The target is a nucleotidyl transferase of the AbiEii/AbiGii toxin family, and the binder designed against it was a nanobody of 116 residues.

Target sequence: MSHWESLFDEAVSIIAQANKSFPIVDSWTFGGGTALMLQINHRESFDIDIFIDDPQVLPYLNPTTQGYTLKMNPDDYQSDGTHALKIIFKEIGEIDYICAPGLTDEPTSRVSVRGVEVDLETPAEIIAKKVHYRGSTLQPRDMFDIACVARAYGDDYIIEALLPFKEKAAAALNVAENMDEGFARKIMGKLLFRDGYGDIAKSAQATTVSLLRSVCEHEPSVSVSPSSPSPR

Starting nanobody: QLQLVESGGGLVQAGGSLRLSCTASGSALIMGWFRQGPGKEREFVAYIKIITGPTYYADSVKGRFTISRDNAKNTLYLQMNSLKSEDTAVYYCAALGPFPNAAAVWGKGTRVTVSS

The two are predicted to dock like this:
């Protein structure tokens, strides 16, 4: 039924094989849509997104150059050479190894997934990465995910996570404001909704626009000391 | 064909110090030390990422061992302080890269014996 478990086991097996001689993949996080699904159960998600912080490690995760044993047969490999390696399993999903640092103050929680201790990215970190790295390439699915996190954790949770990234939030806002509503609804309608979240698709674009505007228009609090009548 | 030559092994009393050297005939991305004690499996000791510089240590040697490099001489060092009898092993230099699909390369090893 869901293939994310098989892809997760394979992604971890690849890391274990890379670490057989030297422990060269010394930290990684589990993020993206599937990590979000595991926390809020908003839609089906199949892809496995693994984040690492050292680009020198990325070539050692490629099974074709390393000769790793896989239980599943990949159909394709895509790499930009410096940032990401994508392993494609046709009709199942993808494993993505991505070089990206943590963006938020506490980006992960330590949890057990399928018997493996992982640093699971928080909903704030997942949303921050979507806005920061996608910016002007924001997709309808990202707007659905943002709106779902807003329902689960509240608007301020998202706004606070995005405040450090106002430039990227502005780029994402421009896309969200100008995306055709019919197009956005059609693409979101292809998602496999989980109970209680399907109704969000109708308002996800508007919710995303409202949240991103609040980020872009946010003004810092003023701190005033009452003890000094400073002339300034 | 990358070659690794270790030196500096020997007999030392517990609490003593020893420095191992490993000279490489070419470039590597990662270099490190492994050891194999009597009747035990080979275990990781320390490595360094040559270009970026971060170092990593097994818990059993943290605070006592220091890995370093001299890139001009293409030489890796392992400074071993506060030696214990359980540090007795053959110490192997190992290197990975420069090509991602290359297998790790191993030296022939240098023996360290810590007498109690």
């Amino acid at each position: 039924m869901s293939h994310w478990e098989s892809l997760f086991d394979e992604a971890v097996s690849i890391i274990a094989q890379a670490n057989k001689s030297f422990p060269i993949v010394d930290s990684w996080t589990f993020g993206g849509g599937t990590a979000l699904m595991l926390q809020i159960n908003h839609r089906e998600s199949f892809d496995i997104d693994i984040f690492i912080d050292d680009p020198q490690v990325l070539p050692y995760l490629n099974p074709t150059t390393q000769g790793y044993t896989l239980k599943m047969n990949p159909d394709d490999y895509q790499s930009d050479g410096t940032h990401a390696l994508k392993i494609i399993f046709k009709e199942i999903g993808e494993i993505d190894y991505i070089c990206a640092p943590g963006l938020t103050d506490e980006p992960t929680s330590r949890v057990s997934v399928r018997g493996v201790e992982v640093d699971l990215e928080t909903p704030a970190e997942i949303i921050a990465k979507k806005v920061h790295y996608r910016g002007s390439t924001l997709q309808p699915r990202d707007m659905f995910d943002i709106a779902c996190v807003a329902r689960a954790y509240g608007d301020d949770y998202i706004i606070e996570a995005l405040l450090p990234f106002k430039e990227k939030a502005a780029a994402a806002l421009n896309v969200a404001e100008n995306m055709d509503e019919g197009f956005a609804r059609k693409i979101m309608g292809k998602l496999l909704f989980r109970d209680g979240y399907g109704d969000i698709a109708k308002s996800a674009q508007a919710t995303t626009v409202s949240l991103l505007r609040s980020v872009c228009e946010h003004e810092p609090s003023v701190s005033v000391s009452p003890s000094s009548p400073s002339p300034r | 064909q990358l070659q690794l030559v270790e030196s500096g092994g020997g007999l030392v009393q517990a609490g003593g110090s020893l420095r191992l050297s490993c000279t490489a005939s070419g470039s590597a991305l990662i270099m490190g030390w492994f050891r194999q004690g009597p009747g035990k499996e080979r275990e990781f000791v320390a490595y360094i990422k040559i270009i970026t510089g971060p170092t990593y240590y097994a818990d059993s040697v943290k605070g006592r061992f220091t890995i370093s490099r001299d890139n001009a001489k293409n030489t890796l060092y392992l400074q071993m302080n506060s030696l214990k009898s359980e540090d007795t092993a053959v110490y192997y230099c190992a290197a990975l890269g420069p090509f991602p699909n290359a297998a790790a390369v191993w030296g022939k090893g240098t023996r360290v014996t810590v007498s109690s």

The site on the target combines loop residues (Ser21, Phe22, Pro23, Ile24, Asp26 and Asp54) with helical ones (Gln56, Val57, Pro59, Tyr60 and Gln66). Numbering runs sequentially along each chain rather than following an antibody scheme. All structures and binding changes were computed, and none was confirmed by measurement. Each trial mutated the best design so far, called the parent.

## Trial 1: I51L/P100G

I51L/P100G was predicted to tighten binding and became the parent. The starting nanobody could not be placed reliably on the target. Now its Leu51 rested against target Gln56, and its Gly100 backbone hydrogen-bonded to target Gln66. Trading rigid proline for glycine may have freed the loop to settle, though either mutation could be responsible.

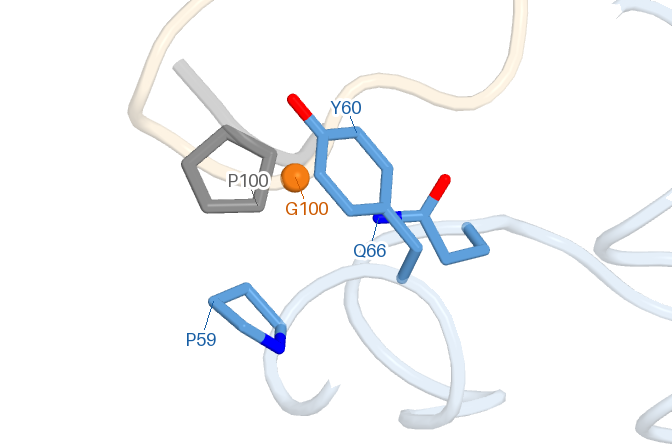
P100G with target Pro59, Tyr60 and Gln66, in the close-up colours of gray for the old side chain, orange for the new and blue for the target. Dashes in these pictures mark polar contacts in a single prediction; the text goes by what most predictions agree on, which may be fewer bonds.

## Trial 2: K49S/G100Q

The K49S/G100Q variant had lower predicted affinity than the parent and was dropped. Binder Lys49 had formed a salt bridge with target Asp54, and Gly100 a backbone hydrogen bond with target Gln66. The variant had no dependable placement, perhaps because of the lost charge, the bulkier loop or both.

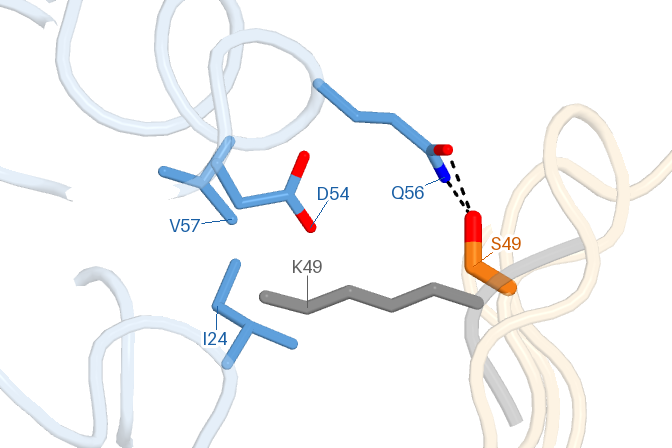
K49S with target Ile24, Asp54, Gln56 and Val57.

## Trial 3: G100I

G100I appeared to compromise binding in the model and was rejected. This mutation alone left the docking uncertain, including the backbone bond to target Gln66. Binder position 100 probably needs glycine's small size or backbone freedom, which proline, glutamine and isoleucine all lack.

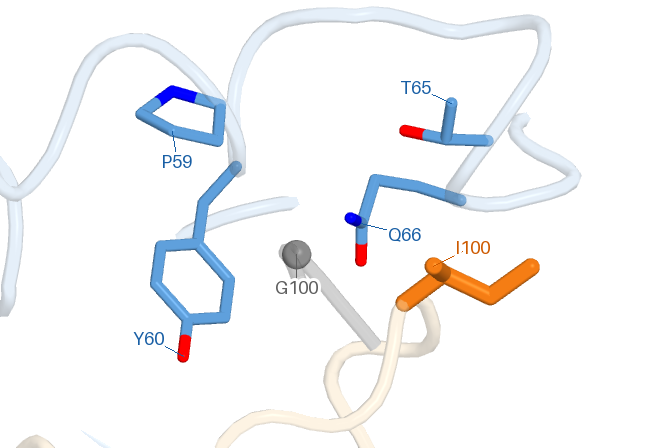
G100I with target Pro59, Tyr60, Thr65 and Gln66.

## Trial 4: L96Y/A102L

For L96Y/A102L, the computed change in binding was a decrease, so the parent stayed. Binder Leu96 had nestled against target Phe22, Ile24 and Tyr60, while Ala102 touched target Gln66 and Tyr68 and made a backbone hydrogen bond to Gln66. No convincing complex emerged with the larger side chains, either of which may have crowded the interface.

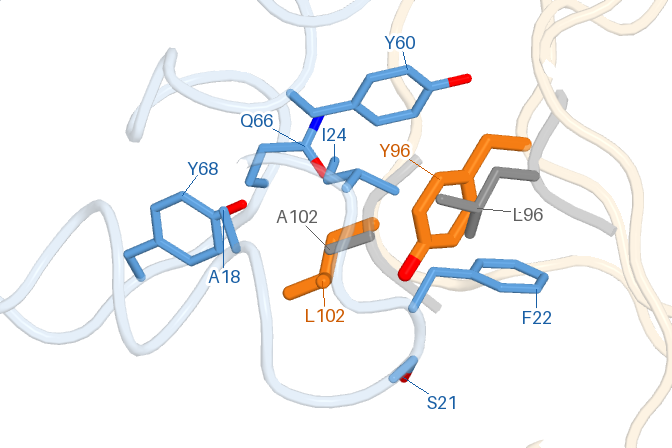
L96Y/A102L with target Ala18, Ser21, Phe22, Ile24, Tyr60, Gln66 and Tyr68.

## Trial 5: L29F

L29F was expected to make the nanobody bind more tightly and was carried forward. Like leucine, Phe29 lay against target Gln56 and Tyr60, where a flat aromatic ring may fit better. Elsewhere, binder Gly100 gained a backbone hydrogen bond to Tyr60, while binder Thr52 lost its packing against Gln56.

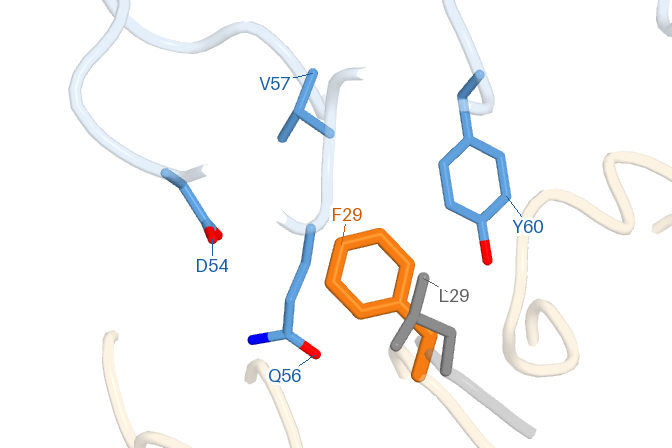
L29F with target Asp54, Gln56, Val57 and Tyr60.

## Trial 6: T52I/G97F

Modelled affinity was lower for T52I/G97F, and neither mutation was kept. Binder Thr52 had grazed target Gln56, whereas Ile52 found no consistent partner. Phe97 merely retained glycine's backbone hydrogen bond to target Tyr60. Binder Lys49 gained a hydrogen bond to the target Ile24 backbone, but binder Phe44 lost its packing against target Pro23. The added hydrophobic bulk seemingly found nothing to cover.

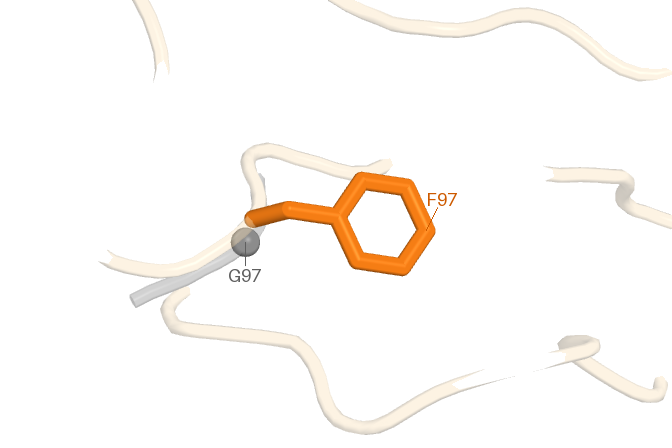
G97F, with no target residue near enough to be drawn.

## Trial 7: F29R

F29R weakened predicted binding and was discarded. Arginine only brushed target Gln56 and Tyr60, where phenylalanine had sat snugly, and binder Gly100 lost its bond to Tyr60. A new backbone hydrogen bond from binder Ala102 to target Ser21 apparently could not compensate. This patch seems to prefer a nonpolar partner.

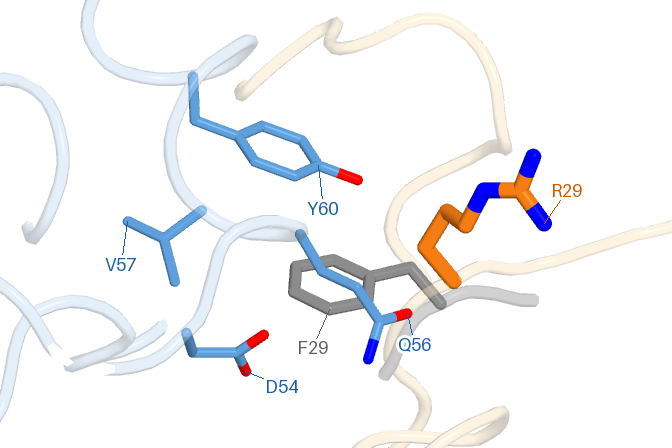
F29R with target Asp54, Gln56, Val57 and Tyr60.

## Trial 8: G32D

The computed effect of G32D was a large drop in binding, and the parent stood. Binder Gly32 had lightly touched target Phe22, and with aspartate the nanobody had no reliable position. Forcing a charged side chain into a tight space beside an aromatic ring is a plausible cause.

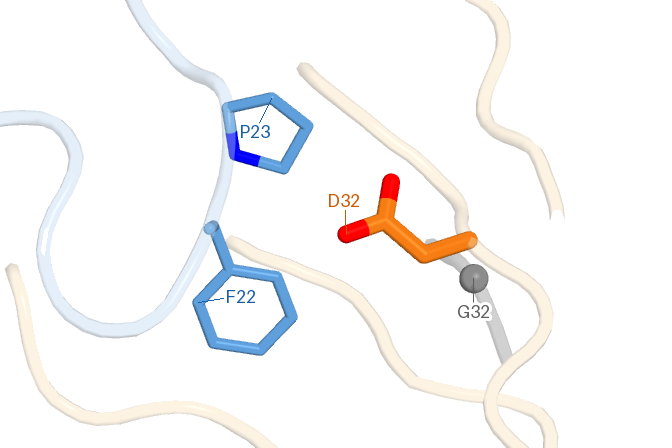
G32D with target Phe22 and Pro23.

## Trial 9: I30V

I30V left the nanobody binding more tightly in the prediction and joined the parent. Valine, one carbon smaller, kept isoleucine's contacts with target Phe22 and Ile24. Binder Phe29 now reached Ile24 too, and binder Phe99 gained a backbone hydrogen bond to target Tyr60. The trim may have let the surfaces sit closer.

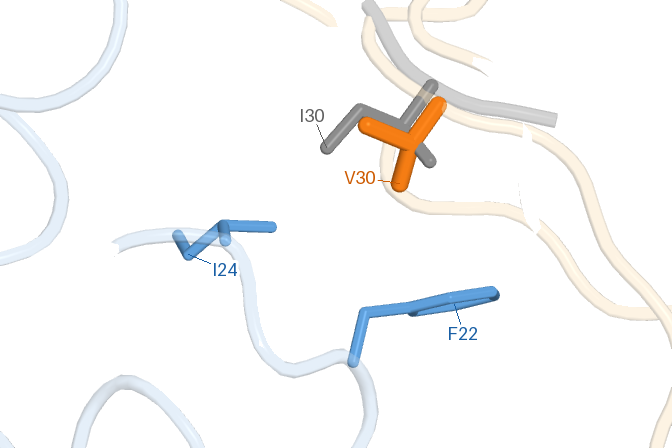
I30V with target Phe22 and Ile24.

## Trial 10: G97P/A102S

The G97P/A102S variant had higher computed affinity and became the parent. Pro97 preserved the backbone hydrogen bond to target Tyr60, and Ser102 hydrogen-bonded to target Gln66, which alanine had only leaned on. Proline may have stiffened the loop, and a hydroxyl suits glutamine's amide, but their contributions were not separated.

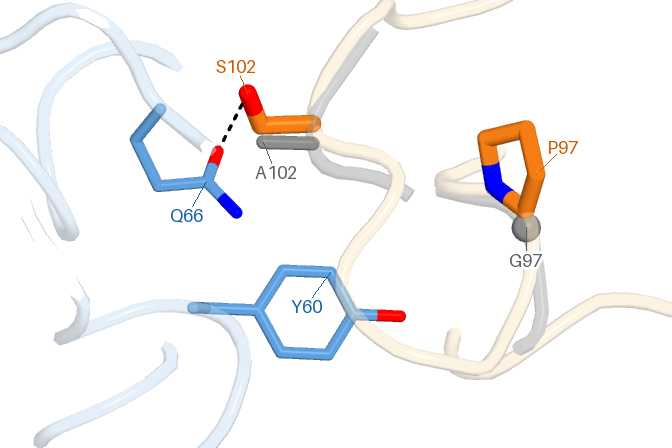
G97P/A102S with target Tyr60 and Gln66.

## Trial 11: T52N

T52N appeared roughly neutral in the model, so threonine stayed. Both residues only skimmed target Gln56, suggesting a peripheral position. Binder Leu51 gained packing against Gln56 without any clear benefit.

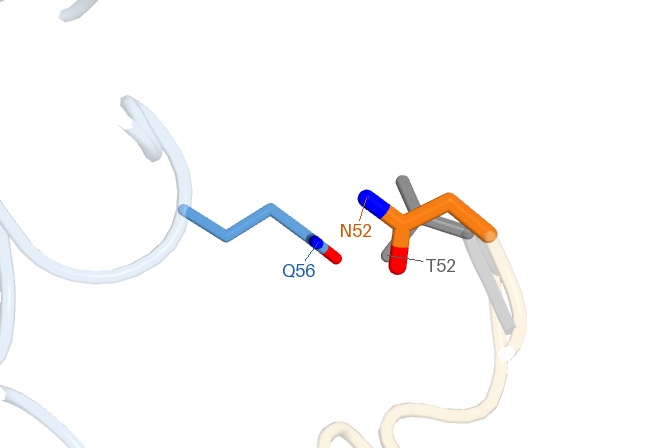
T52N with target Gln56.

## Trial 12: L96S

For L96S, the prediction was a steep loss of binding, and leucine was retained. Serine still touched target Phe22, but binder Phe29 and Val30 lost their packing against target Ile24. Binder Lys49 stopped packing against target Asp54 and gained a salt bridge with target Asp26. A small polar residue here probably loosened the surrounding hydrophobic cluster.

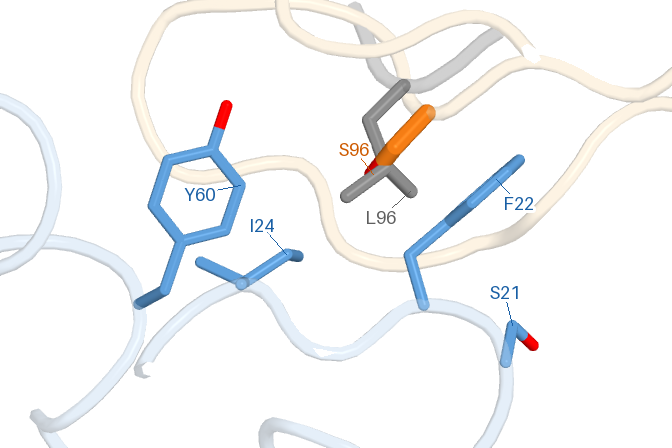
L96S with target Ser21, Phe22, Ile24 and Tyr60.

## Trial 13: P97N

P97N was predicted to loosen binding and was dropped. Asparagine kept the backbone hydrogen bond to target Tyr60, but binder Phe99 and Gly100 lost theirs. That seemingly outweighed new packing by binder Leu51 on target Gln56 and binder Leu96 on Tyr60, plus a Ser102 backbone bond to target Gln66. Proline may help by holding its neighbours in position.

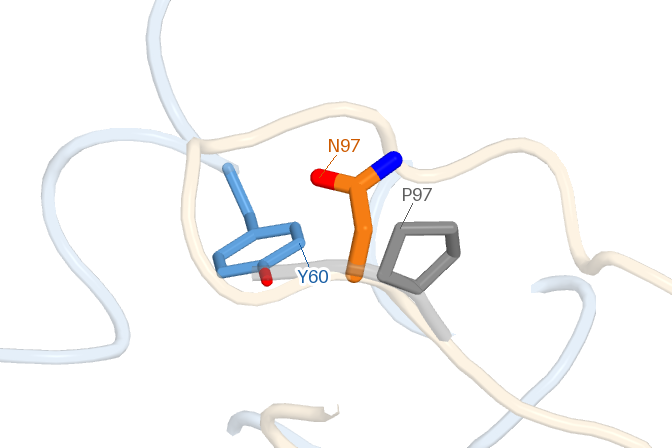
P97N with target Tyr60.

## Trial 14: L96D/F99Y

The expected affinity of L96D/F99Y fell below the parent's, and the pair was rejected. Asp96 still met target Phe22, while Tyr99 lost the backbone bond to target Tyr60 and only grazed it and Pro59. Binder Phe44 gained contact with Phe22, and binder Lys49 a hydrogen bond to the target Ile24 backbone. Charge in the hydrophobic cluster was probably costly, though the contacts do not explain why L96S fared worse.

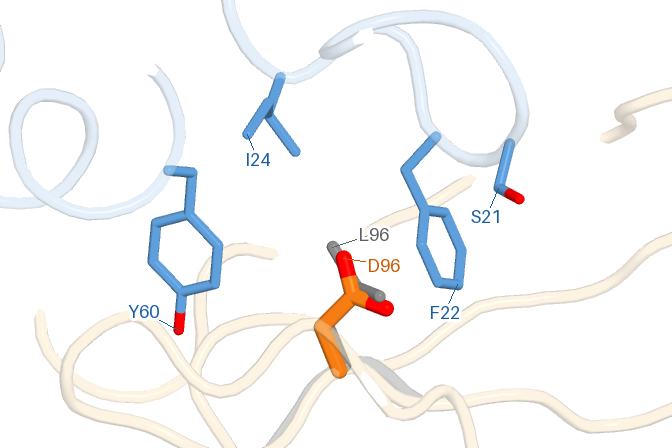
L96D with target Ser21, Phe22, Ile24 and Tyr60.

## Trial 15: I50V/A104V

I50V/A104V boosted modelled binding, and both mutations were kept. Binder position 50 had no lasting target contact before or after. Ala104 had brushed target Ser21, whereas Val104 pressed against target Phe22, and binder Leu96 gained contact with target Tyr60. Better coverage of Phe22 is a likely explanation, although an indirect effect of I50V remains possible.

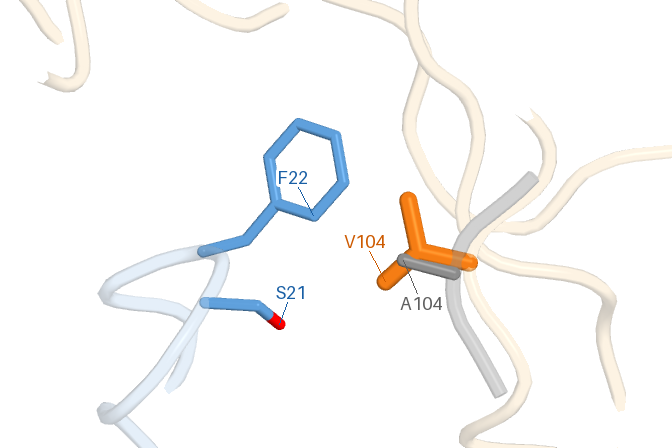
A104V with target Ser21 and Phe22.

## What this target wants

The best design came from trial 15 and carried L29F/I30V/I50V/I51L/G97P/P100G/A102S/A104V. It had a confidently modelled interface and far better predicted binding than the start.

Final nanobody: QLQLVESGGGLVQAGGSLRLSCTASGSAFVMGWFRQGPGKEREFVAYIKVLTGPTYYADSVKGRFTISRDNAKNTLYLQMNSLKSEDTAVYYCAALPPFGNSAVVWGKGTRVTVSS

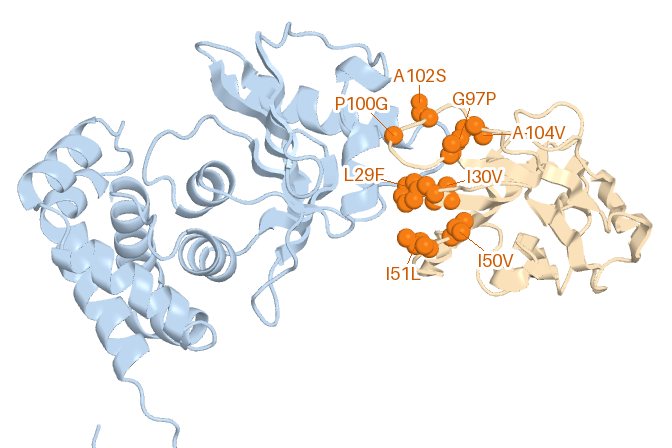
The whole final complex, with the target in pale blue, the binder in pale orange and side chains that differ from the start as orange spheres.

The predictions favor a close hydrophobic fit around target Phe22, Pro23 and Ile24. The binder supplied it with aliphatic Val30, Ala94, Leu96 and Val104 and aromatic Phe34, Phe44, Tyr47 and Tyr56, with Tyr47 also hydrogen-bonding to the Pro23 backbone. An aromatic ring at binder position 29 linked this patch to target Gln56 and Tyr60, and positively charged Lys49 paired with target Asp54.

At target Tyr60 and Gln66, the predictions favor a loop shaped for hydrogen bonding: the backbones of binder Pro97, Phe99 and Gly100, joined by a small polar Ser102. They argue against a large side chain at binder position 100, charge at 29 or 32, a polar residue at 96, and trading Pro97 for a more flexible asparagine.